# Antibody substitutions against an Aquimarina DUF4248 protein

The target was a DUF4248 domain-containing protein from Aquimarina.

Target sequence: MSGTIGKTNKRYKAVSKTVLHQAYQCSPYTFRQWIKKINRKLGSYSGGLYTPKQVKIIIDHLGEPPLLEDVIYQSKY

Starting antibody Fv, with heavy (HC) and light (LC) chains each numbered sequentially: VH: QVQLVQSGAEVKKPGSSVKVSCKASGDISSNLTISWVRQAPGQGLEWMGGIIPSYGVTNYAPKFQDTVTITADKSTNTVYMEMRSLRSEDTAVYYCASTDHSSDQDFAFDPWGQGTLVTVSS VL: QSALTQPASVSGSPGQSITISCTGTSSNIGDFDLVSWYQQHPGKAPKLMIFDDSKRLSGVSNRFSGSKSGNTASLTISGLQVEDEADYYCSSFEPKPRRWVFGGGTKLTVL

The two are predicted to dock like this:
């Protein structure tokens, strides 16, 4: 396991829309408006989760959420 | 509706520090941000930074990142803004303002504190 | 912040309509629906009037309306009254980097 979280090499979790907009500290409505410009690049939301690739696309667009630890793999070592 | 009450006016010398408090009268939700916004005499509003008190997470405008520290004391519902290395151009009214991210106005400032005048003069 | 551009002043007569513009970029106005408008009377704290580009805060007169086209947001005040004379600020939230920015403010004079 990685013991260090690098700024450009973070490992993102698969997370629900709810976990993600809570990490950004915004309403579900606001979050939907924020990502509408990248919906084609983002692709479909299936299985109740965004994939790690989709999470990266969202973070590349919106910047890192204030509750970043909720969307990355945490390593104690 | 949360009310925000700030500490009183302060007169400081250049090079010193000031710590302004902002006490919330109601319960602070987990989705609340408290921001600090300053206004120099005759000038516009300038966002300095904010804190999510439930998580202790701060963010700052780059201009203030090296001189401002925002902290929260959840037991007293109070947020503090400390500004170090004061200069005369830091003379301003300092407002705290609230954002409730669980409401439909989740990125607007409402309410505002009454403001705290900080005067920096030799 | 100078990131959002407002006219320094506008004026109108009682009963008329005026519009205050707020111009930014796609990253702070155009791409996100997070423009707010504040009214500030002398010696007072700012008061939220409009949020999410066009939504009025409860208790704000319907004479106040907000709109947006491209990278320009607008506050329109219809039926001007003397008490509308104040400074008006637009604001936006930028998700990247996470921050709030203000316009320089507009002094409204009611003649």
């Amino acid at each position: 396991m990685s013991g260090t979280i690098g700024k450009t090499n973070k490992r993102y979790k698969a997370v629900s829309k709810t976990v993600l907009h809570q990490a950004y500290q915004c309403s579900p409505y606001t979050f939907r408006q924020w990502i509408k410009k990248i919906n084609r690049k983002l692709g479909s939301y299936s299985g109740g989760l965004y994939t790690p690739k989709q999470v990266k696309i969202i973070i590349d667009h919106l910047g890192e959420p204030p509750l970043l630890e909720d969307v990355i793999y945490q390593s104690k070592y | 509706q949360v009310q925000l009450v700030q500490s009183g006016a302060e007169v400081k010398k250049p090079g010193s520090s000031v710590k302004v408090s902002c006490k919330a009268s109601g319960d602070i939700s987990s989705n609340l941000t408290i921001s600090w916004v300053r206004q120099a005499p005759g000038q516009g509003l300038e966002w300095m930074g904010g804190i999510i008190p439930s998580y202790g997470v701060t963010n700052y405008a780059p201009k203030f990142q090296d001189t401002v520290t925002i902290t929260a004391d959840k037991s007293t519902n109070t947020v503090y803004m400390e500004m170090r290395s004061l200069r005369s151009e830091d003379t301003a009214v300092y407002y705290c303002a609230s954002t409730d991210h669980s409401s439909d106005q989740d990125f607007a400032f409402d309410p505002w504190g009454q403001g705290t005048l900080v005067t920096v003069s030799s | 912040q100078s990131a959002l551009t407002q006219p320094a002043s506008v004026s109108g007569s009682p009963g008329q309509s005026i519009t205050i513009s707020c111009t930014g970029t796609s990253s702070n106005i155009g791409d996100f629906d997070l423009v707010s408008w504040y009214q500030q009377h002398p010696g007072k704290a700012p008061k939220l009037m409009i949020f999410d580009d066009s939504k009025r805060l409860s208790g704000v007169s319907n004479r106040f309306s907000g709109s947006k086209s491209g990278n320009t947001a607008s506050l329109t005040i219809s039926g001007l009254q003397v008490e509308d004379e104040a400074d008006y600020y637009c604001s936006s939230f930028e998700p990247k980097p996470r921050r709030w920015v203000f316009g320089g403010g507009t002094k409204l004079t009611v003649l």

All the structures and binding outcomes here are computational predictions, and none was measured.

## The hydrophobic contacts

Trial 1 introduced HC p.Ile52Val + LC p.Phe93His into the starting antibody, our initial working design. HC Ile52, in CDR-H2, rested against target Gln25 and Pro66, and LC Phe93, in CDR-L3, against target Trp34. The modelled interface deteriorated sharply. The model could not place the variant reliably, but a shorter side chain and a more polar ring may both have weakened hydrophobic packing.

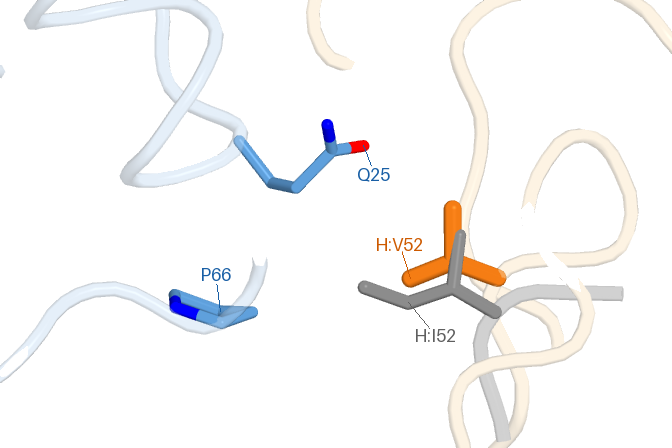
HC p.Ile52Val beside target Gln25 and Pro66, with the old side chain gray, the new one orange and target residues blue. Here and below, any dashes link polar atoms that lie close in one sampled model; the discussion ignores those that don't recur across predictions.

Trial 2 paired HC p.Asn31Ser + LC p.Phe93Trp. HC Asn31 only grazed target Gln25, while LC Phe93 lay against target Trp34. The variant scored far below the working design, and its placement was uncertain. Perhaps the larger indole crowded the target's own, though the serine could not be excluded.

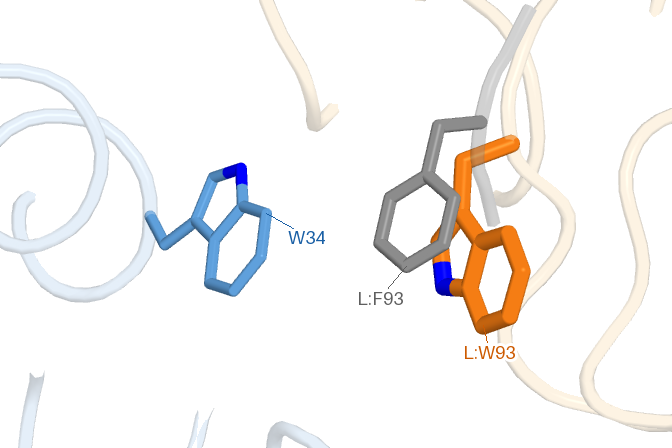
LC p.Phe93Trp near target Trp34, overlaid on the earlier pose.

In trial 3 came HC p.Phe107Leu + LC p.Pro95Asp. HC Phe107, in CDR-H3, contacted target Cys26, Thr30 and Trp34, and LC Pro95 met target Trp34 and Leu62. The pair was predicted to be strongly deleterious. No dependable complex emerged, but losing an aromatic ring and putting a charge against nonpolar surface were both plausible costs.

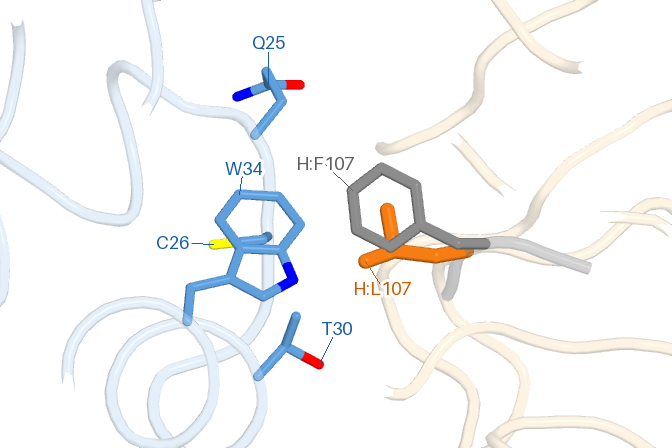
HC p.Phe107Leu with target Gln25, Cys26, Thr30 and Trp34, overlaid on the earlier pose.

Trial 4 tested HC p.Tyr55Trp + LC p.Phe93Val, replacing the rings that leaned on target Leu67 and Trp34, respectively. This variant was predicted to bind worse. Its pose was unreliable, so we could only suspect that valine fell short of target Trp34, or that the new tryptophan fitted poorly.

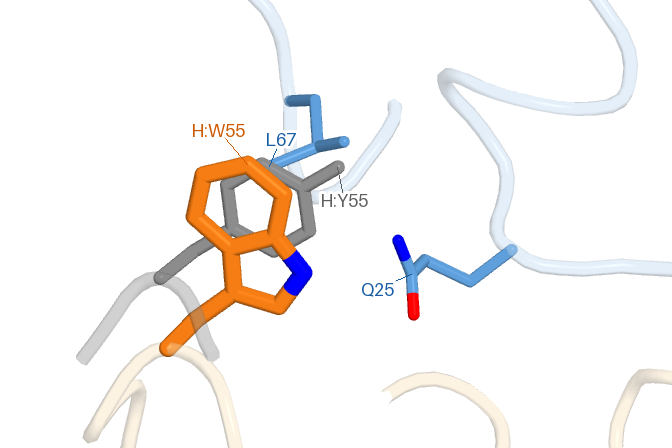
HC p.Tyr55Trp beside target Gln25 and Leu67.

Trial 5 altered the same contacts with target Leu67 and Trp34 through HC p.Tyr55Ile + LC p.Phe93Tyr. By the model, the result was far less likely to bind. Isoleucine brought a branched shape and tyrosine an extra hydroxyl, but without a trustworthy structure neither could be blamed.

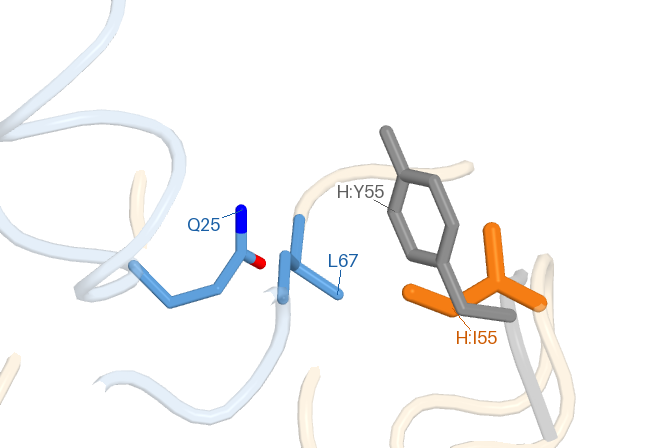
HC p.Tyr55Ile near target Gln25 and Leu67, overlaid on the earlier pose.

## The surface around target Ser27, Thr30 and Trp34

Trial 6 combined HC p.Asn31Lys + LC p.Leu34Val. The asparagine brushed target Gln25, and the leucine, in CDR-L1, sat against target Trp34. The variant scored far below the working design and had no well-defined placement. Valine may have lacked the reach to cover the indole, or the lysine may have been unwelcome.

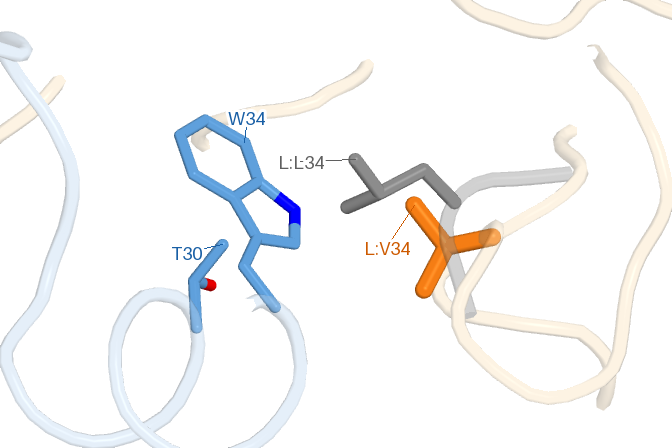
LC p.Leu34Val near target Thr30 and Trp34, overlaid on the earlier pose.

Trial 7 brought HC p.Asp104Tyr + LC p.Leu34Gln. HC Asp104, in CDR-H3, had no consistent partner, whereas LC Leu34 contacted target Trp34. The modelled interface improved, and this became the working design. LC Gln34 hydrogen-bonded to target Thr30, and LC Asp52 gained packing and a hydrogen bond with target Tyr29. An amide probably suited this polar edge of the helix. HC Tyr104 made no lasting contact, although it could have helped indirectly.

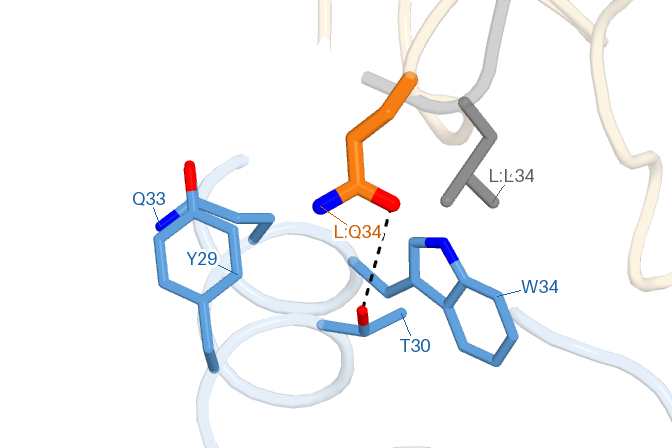
LC p.Leu34Gln with target Tyr29, Thr30, Gln33 and Trp34.

For trial 8, the substitutions were HC p.Asp106Glu + LC p.Asp33Asn. HC Asp106 hydrogen-bonded to the backbone of target Ser27 and the hydroxyls of Ser27 and Thr30, while LC Asp33 had no regular contact. The pair was predicted to be beneficial and was carried forward. HC Glu106 kept those bonds and added packing against target Ser27, while LC Asn33 stayed unengaged. LC Phe32 traded target Leu62 for Lys37, and the target Tyr29 contacts disappeared. The longer acid may have reached its partners more comfortably, though removing the LC charge might also have mattered.

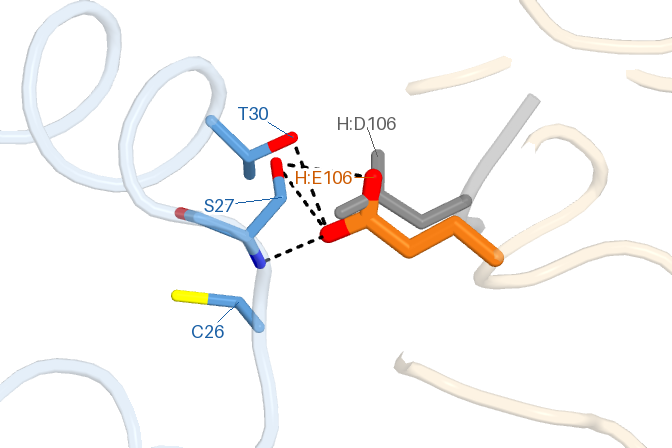
HC p.Asp106Glu beside target Cys26, Ser27 and Thr30.

## The CDR-H2 edge and the CDR-H3 contacts

Trial 9 made HC p.Tyr55Phe + HC p.Glu106Tyr. The old tyrosine touched target Leu67, and the glutamate bonded to target Ser27 and Thr30. Predicted binding was far worse, with no credible pose. The likelier cause was the lost carboxylate, since a bulky phenol could hardly reproduce its hydrogen bonds, but this was not isolated.

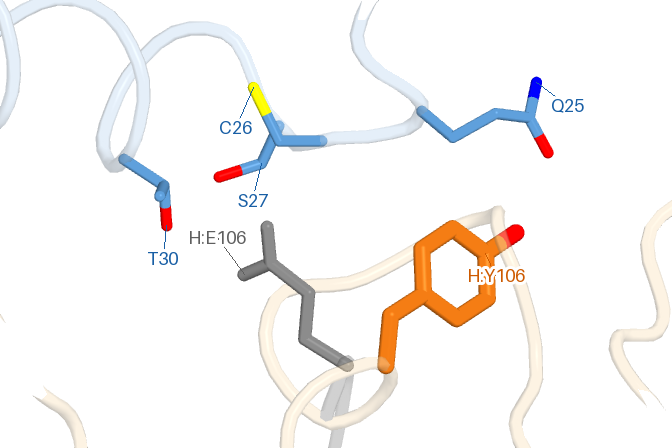
HC p.Glu106Tyr near target Gln25, Cys26, Ser27 and Thr30, overlaid on the earlier pose.

Trial 10 joined HC p.Tyr55Arg + LC p.Asp53Val. HC Tyr55 lay on target Leu67, and LC Asp53, in CDR-L2, had no stable contact. The variant scored above the working design and replaced it. HC Arg55 kept the Leu67 packing and formed a salt bridge with target Asp70, while LC Val53 found no partner. Elsewhere, HC His101 gained a hydrogen bond to target Gln25, and LC Gln34 moved its bond from target Thr30 to Trp34. A long, positively charged side chain plausibly suited a leucine bordered by acids, although the valine's share remained unknown.

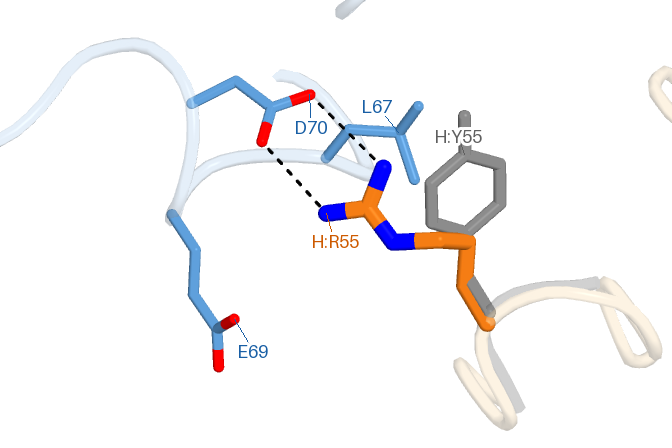
HC p.Tyr55Arg with target Leu67, Glu69 and Asp70.

Trial 11 applied HC p.Glu106Arg + LC p.Asn33Ser. The glutamate held target Ser27 and Thr30, and the asparagine now skimmed target Gln33. The modelled interface deteriorated greatly. HC Arg106 made no persistent contact, LC Ser33 just reached target Trp34, and the antibody shifted on the target. Arginine donates hydrogen bonds, so it probably could not replace an acceptor facing a backbone amide and hydroxyls.

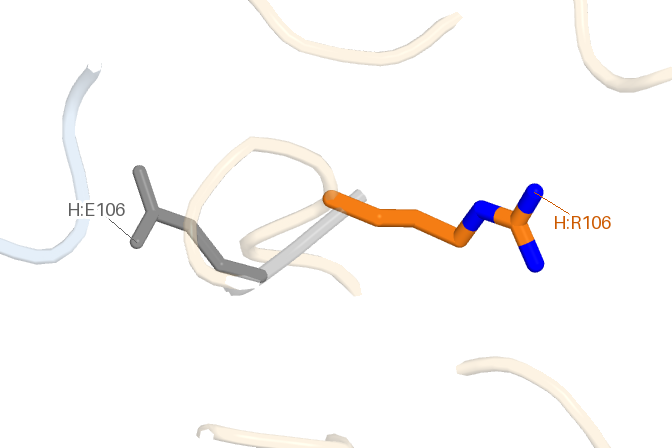
HC p.Glu106Arg, with the previous antibody overlaid on the new pose and no target residue near enough to draw.

## The rim and the aromatic neighbours of target Trp34

Trial 12 examined LC p.Asp31Tyr + LC p.Lys96His. LC Asp31 formed a salt bridge with target Lys37, while LC Lys96 bonded to the backbone of target Asp60 and lay across Leu62 and Gly63. The pair was predicted to be neutral and was not kept. LC Tyr31 packed and hydrogen-bonded with target Trp34, Lys37 and His61. LC His96 kept the packing but lost the backbone bond. The new contacts may simply have offset those lost, including the salt bridge.

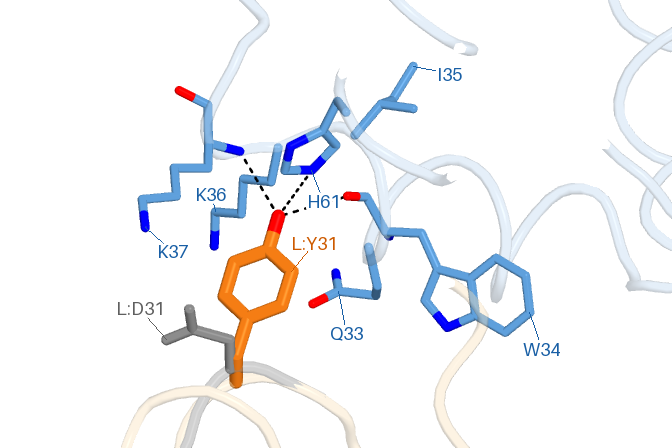
LC p.Asp31Tyr among target Gln33, Trp34, Lys37 and His61.

Trial 13 used HC p.Leu32Phe + LC p.Arg98Asn. HC Leu32 scarcely met target Gln25, while LC Arg98 bonded to target Gln25 and the Tyr24 backbone and rested on Pro66. The variant scored level with the working design, which stayed. HC Phe32 had no steady partner, LC Asn98 only grazed target Pro66, and HC Ile52 and Val57 lost that proline. LC Phe32 regained target Leu62, but the contacts did not explain why so much loss cost so little.

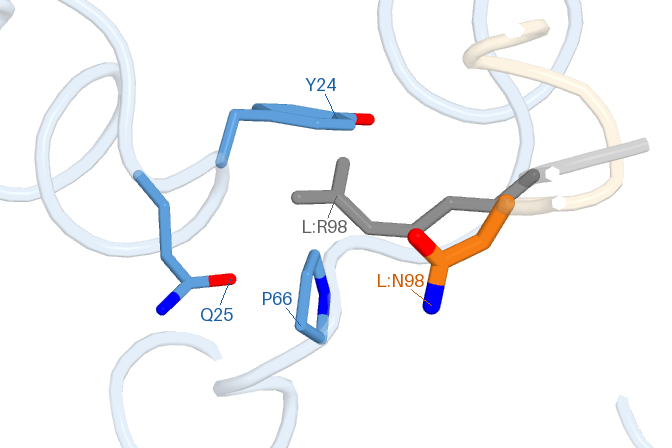
LC p.Arg98Asn near target Tyr24, Gln25 and Pro66.

In trial 14, HC p.Phe107Tyr + LC p.Arg98Gln replaced the ring against target Cys26 and Trp34 and the arginine spanning target Tyr24, Gln25 and Pro66. The model made this variant less likely to bind. HC Tyr107 kept its packing and bonded to the backbone of target Tyr24 and Gln25, while LC Gln98 retained only the Pro66 contact. Because the arginine's bonds had seemed dispensable in trial 13, suspicion fell on the added hydroxyl, perhaps costly to bury, though glutamine was not cleared.

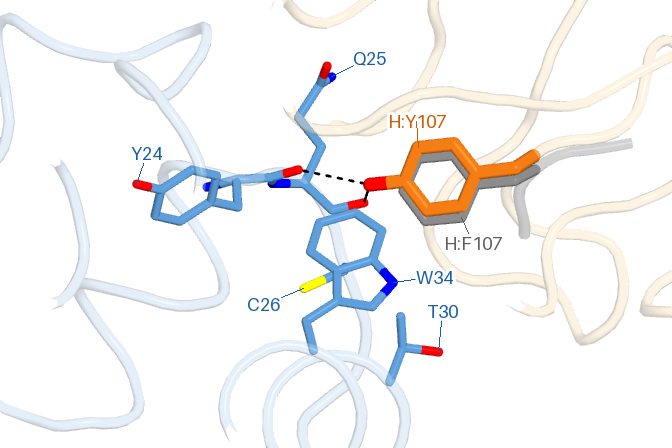
HC p.Phe107Tyr with target Tyr24, Gln25, Cys26, Thr30 and Trp34.

Trial 15 introduced LC p.Asn33Tyr + LC p.Phe93Asn, at a glancing contact with target Gln33 and a ring against target Trp34. The combination was predicted to be deleterious. LC Tyr33 reached target Trp34, but LC Asn93 hardly did, and HC Glu106 lost its bond to the target Ser27 side chain. A ring supplied from another loop apparently did not make up for the one removed.

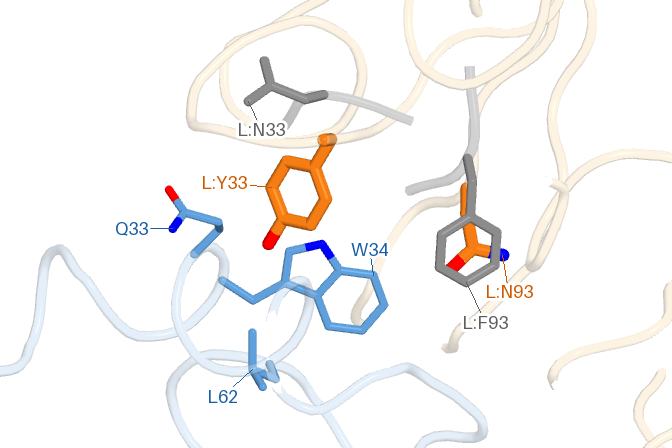
LC p.Asn33Tyr + LC p.Phe93Asn beside target Gln33, Trp34 and Leu62.

## The charged flanks

Trial 16 tried HC p.Arg55Lys + LC p.Asn33Glu. The arginine engaged target Leu67 and Asp70, and the asparagine lightly touched target Gln33. The modelled interface was essentially as good as before, and the working design stood. HC Lys55 kept the Leu67 packing without the salt bridge, and LC Glu33 settled against target Gln33. A positive charge near the target's acids may have sufficed, unless the glutamate masked a loss.

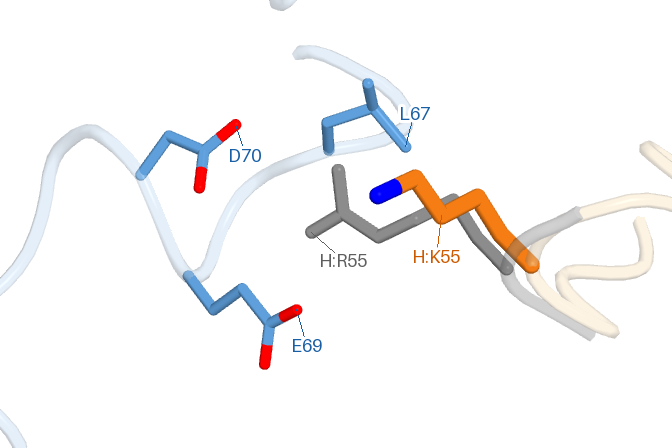
HC p.Arg55Lys near target Leu67, Glu69 and Asp70.

Trial 17 combined LC p.Asp31Glu + LC p.Phe93Tyr, at the salt bridge to target Lys37 and the ring against target Trp34. The variant was predicted to bind about equally well and was not adopted. LC Glu31 preserved the bridge and added a hydrogen bond to target His61, and LC Tyr93 preserved the packing, though HC Ile52 and Val57 lost target Pro66. Tyrosine's apparent tolerance here pointed back to HC p.Tyr55Ile in trial 5, although the surrounding sequence had since changed.

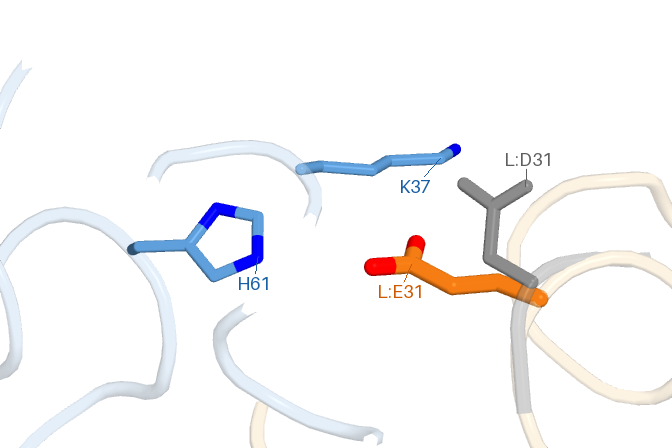
LC p.Asp31Glu with target Lys37 and His61.

## The whole interface

The best design came from trial 10 and scored far above the start, with a confidently modelled interface. It carried HC p.Tyr55Arg + HC p.Asp104Tyr + HC p.Asp106Glu + LC p.Asp33Asn + LC p.Leu34Gln + LC p.Asp53Val.

Final sequence: VH: QVQLVQSGAEVKKPGSSVKVSCKASGDISSNLTISWVRQAPGQGLEWMGGIIPSRGVTNYAPKFQDTVTITADKSTNTVYMEMRSLRSEDTAVYYCASTDHSSYQEFAFDPWGQGTLVTVSS VL: QSALTQPASVSGSPGQSITISCTGTSSNIGDFNQVSWYQQHPGKAPKLMIFDVSKRLSGVSNRFSGSKSGNTASLTISGLQVEDEADYYCSSFEPKPRRWVFGGGTKLTVL

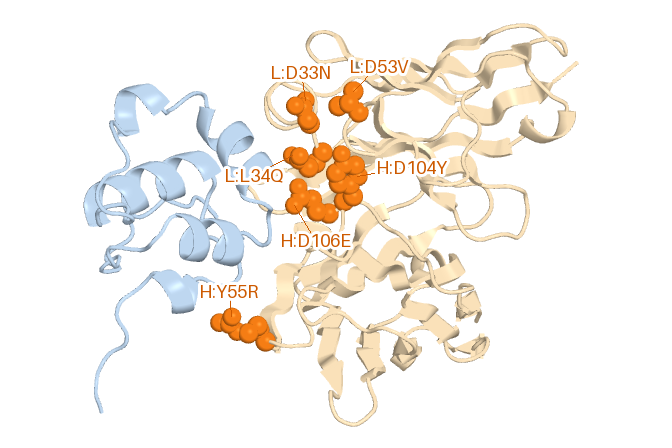
The final complex, with the target pale blue, the antibody pale orange and the side chains that differ from the start as orange spheres.

Because substitutions always came in pairs, each positional preference remained an inference. The predictions favored enclosing target Trp34 with phenylalanines at HC 107, LC 32 and LC 93, alongside LC Pro95 and a glutamine at LC 34 that could both pack and hydrogen-bond. They favored an acid at HC 106, preferably glutamate, facing target Ser27 and Thr30, and a long, basic side chain at HC 55, beside target Leu67 and Asp70. HC Ile52, Val57 and His101 covered target Pro66 and Gln25, while LC 31, 96 and 98 appeared more forgiving.

The predictions argued against arginine or tyrosine at HC 106, leucine or tyrosine at HC 107, and anything but phenylalanine or tyrosine among the residues tried at LC 93. Shortening HC Ile52 or LC 34 to valine, or putting an acid at LC 95, also accompanied large predicted losses. Above all, the model favored keeping the rings around target Trp34 and the acid at target Ser27, and extra contacts elsewhere did not reliably bring a better prediction.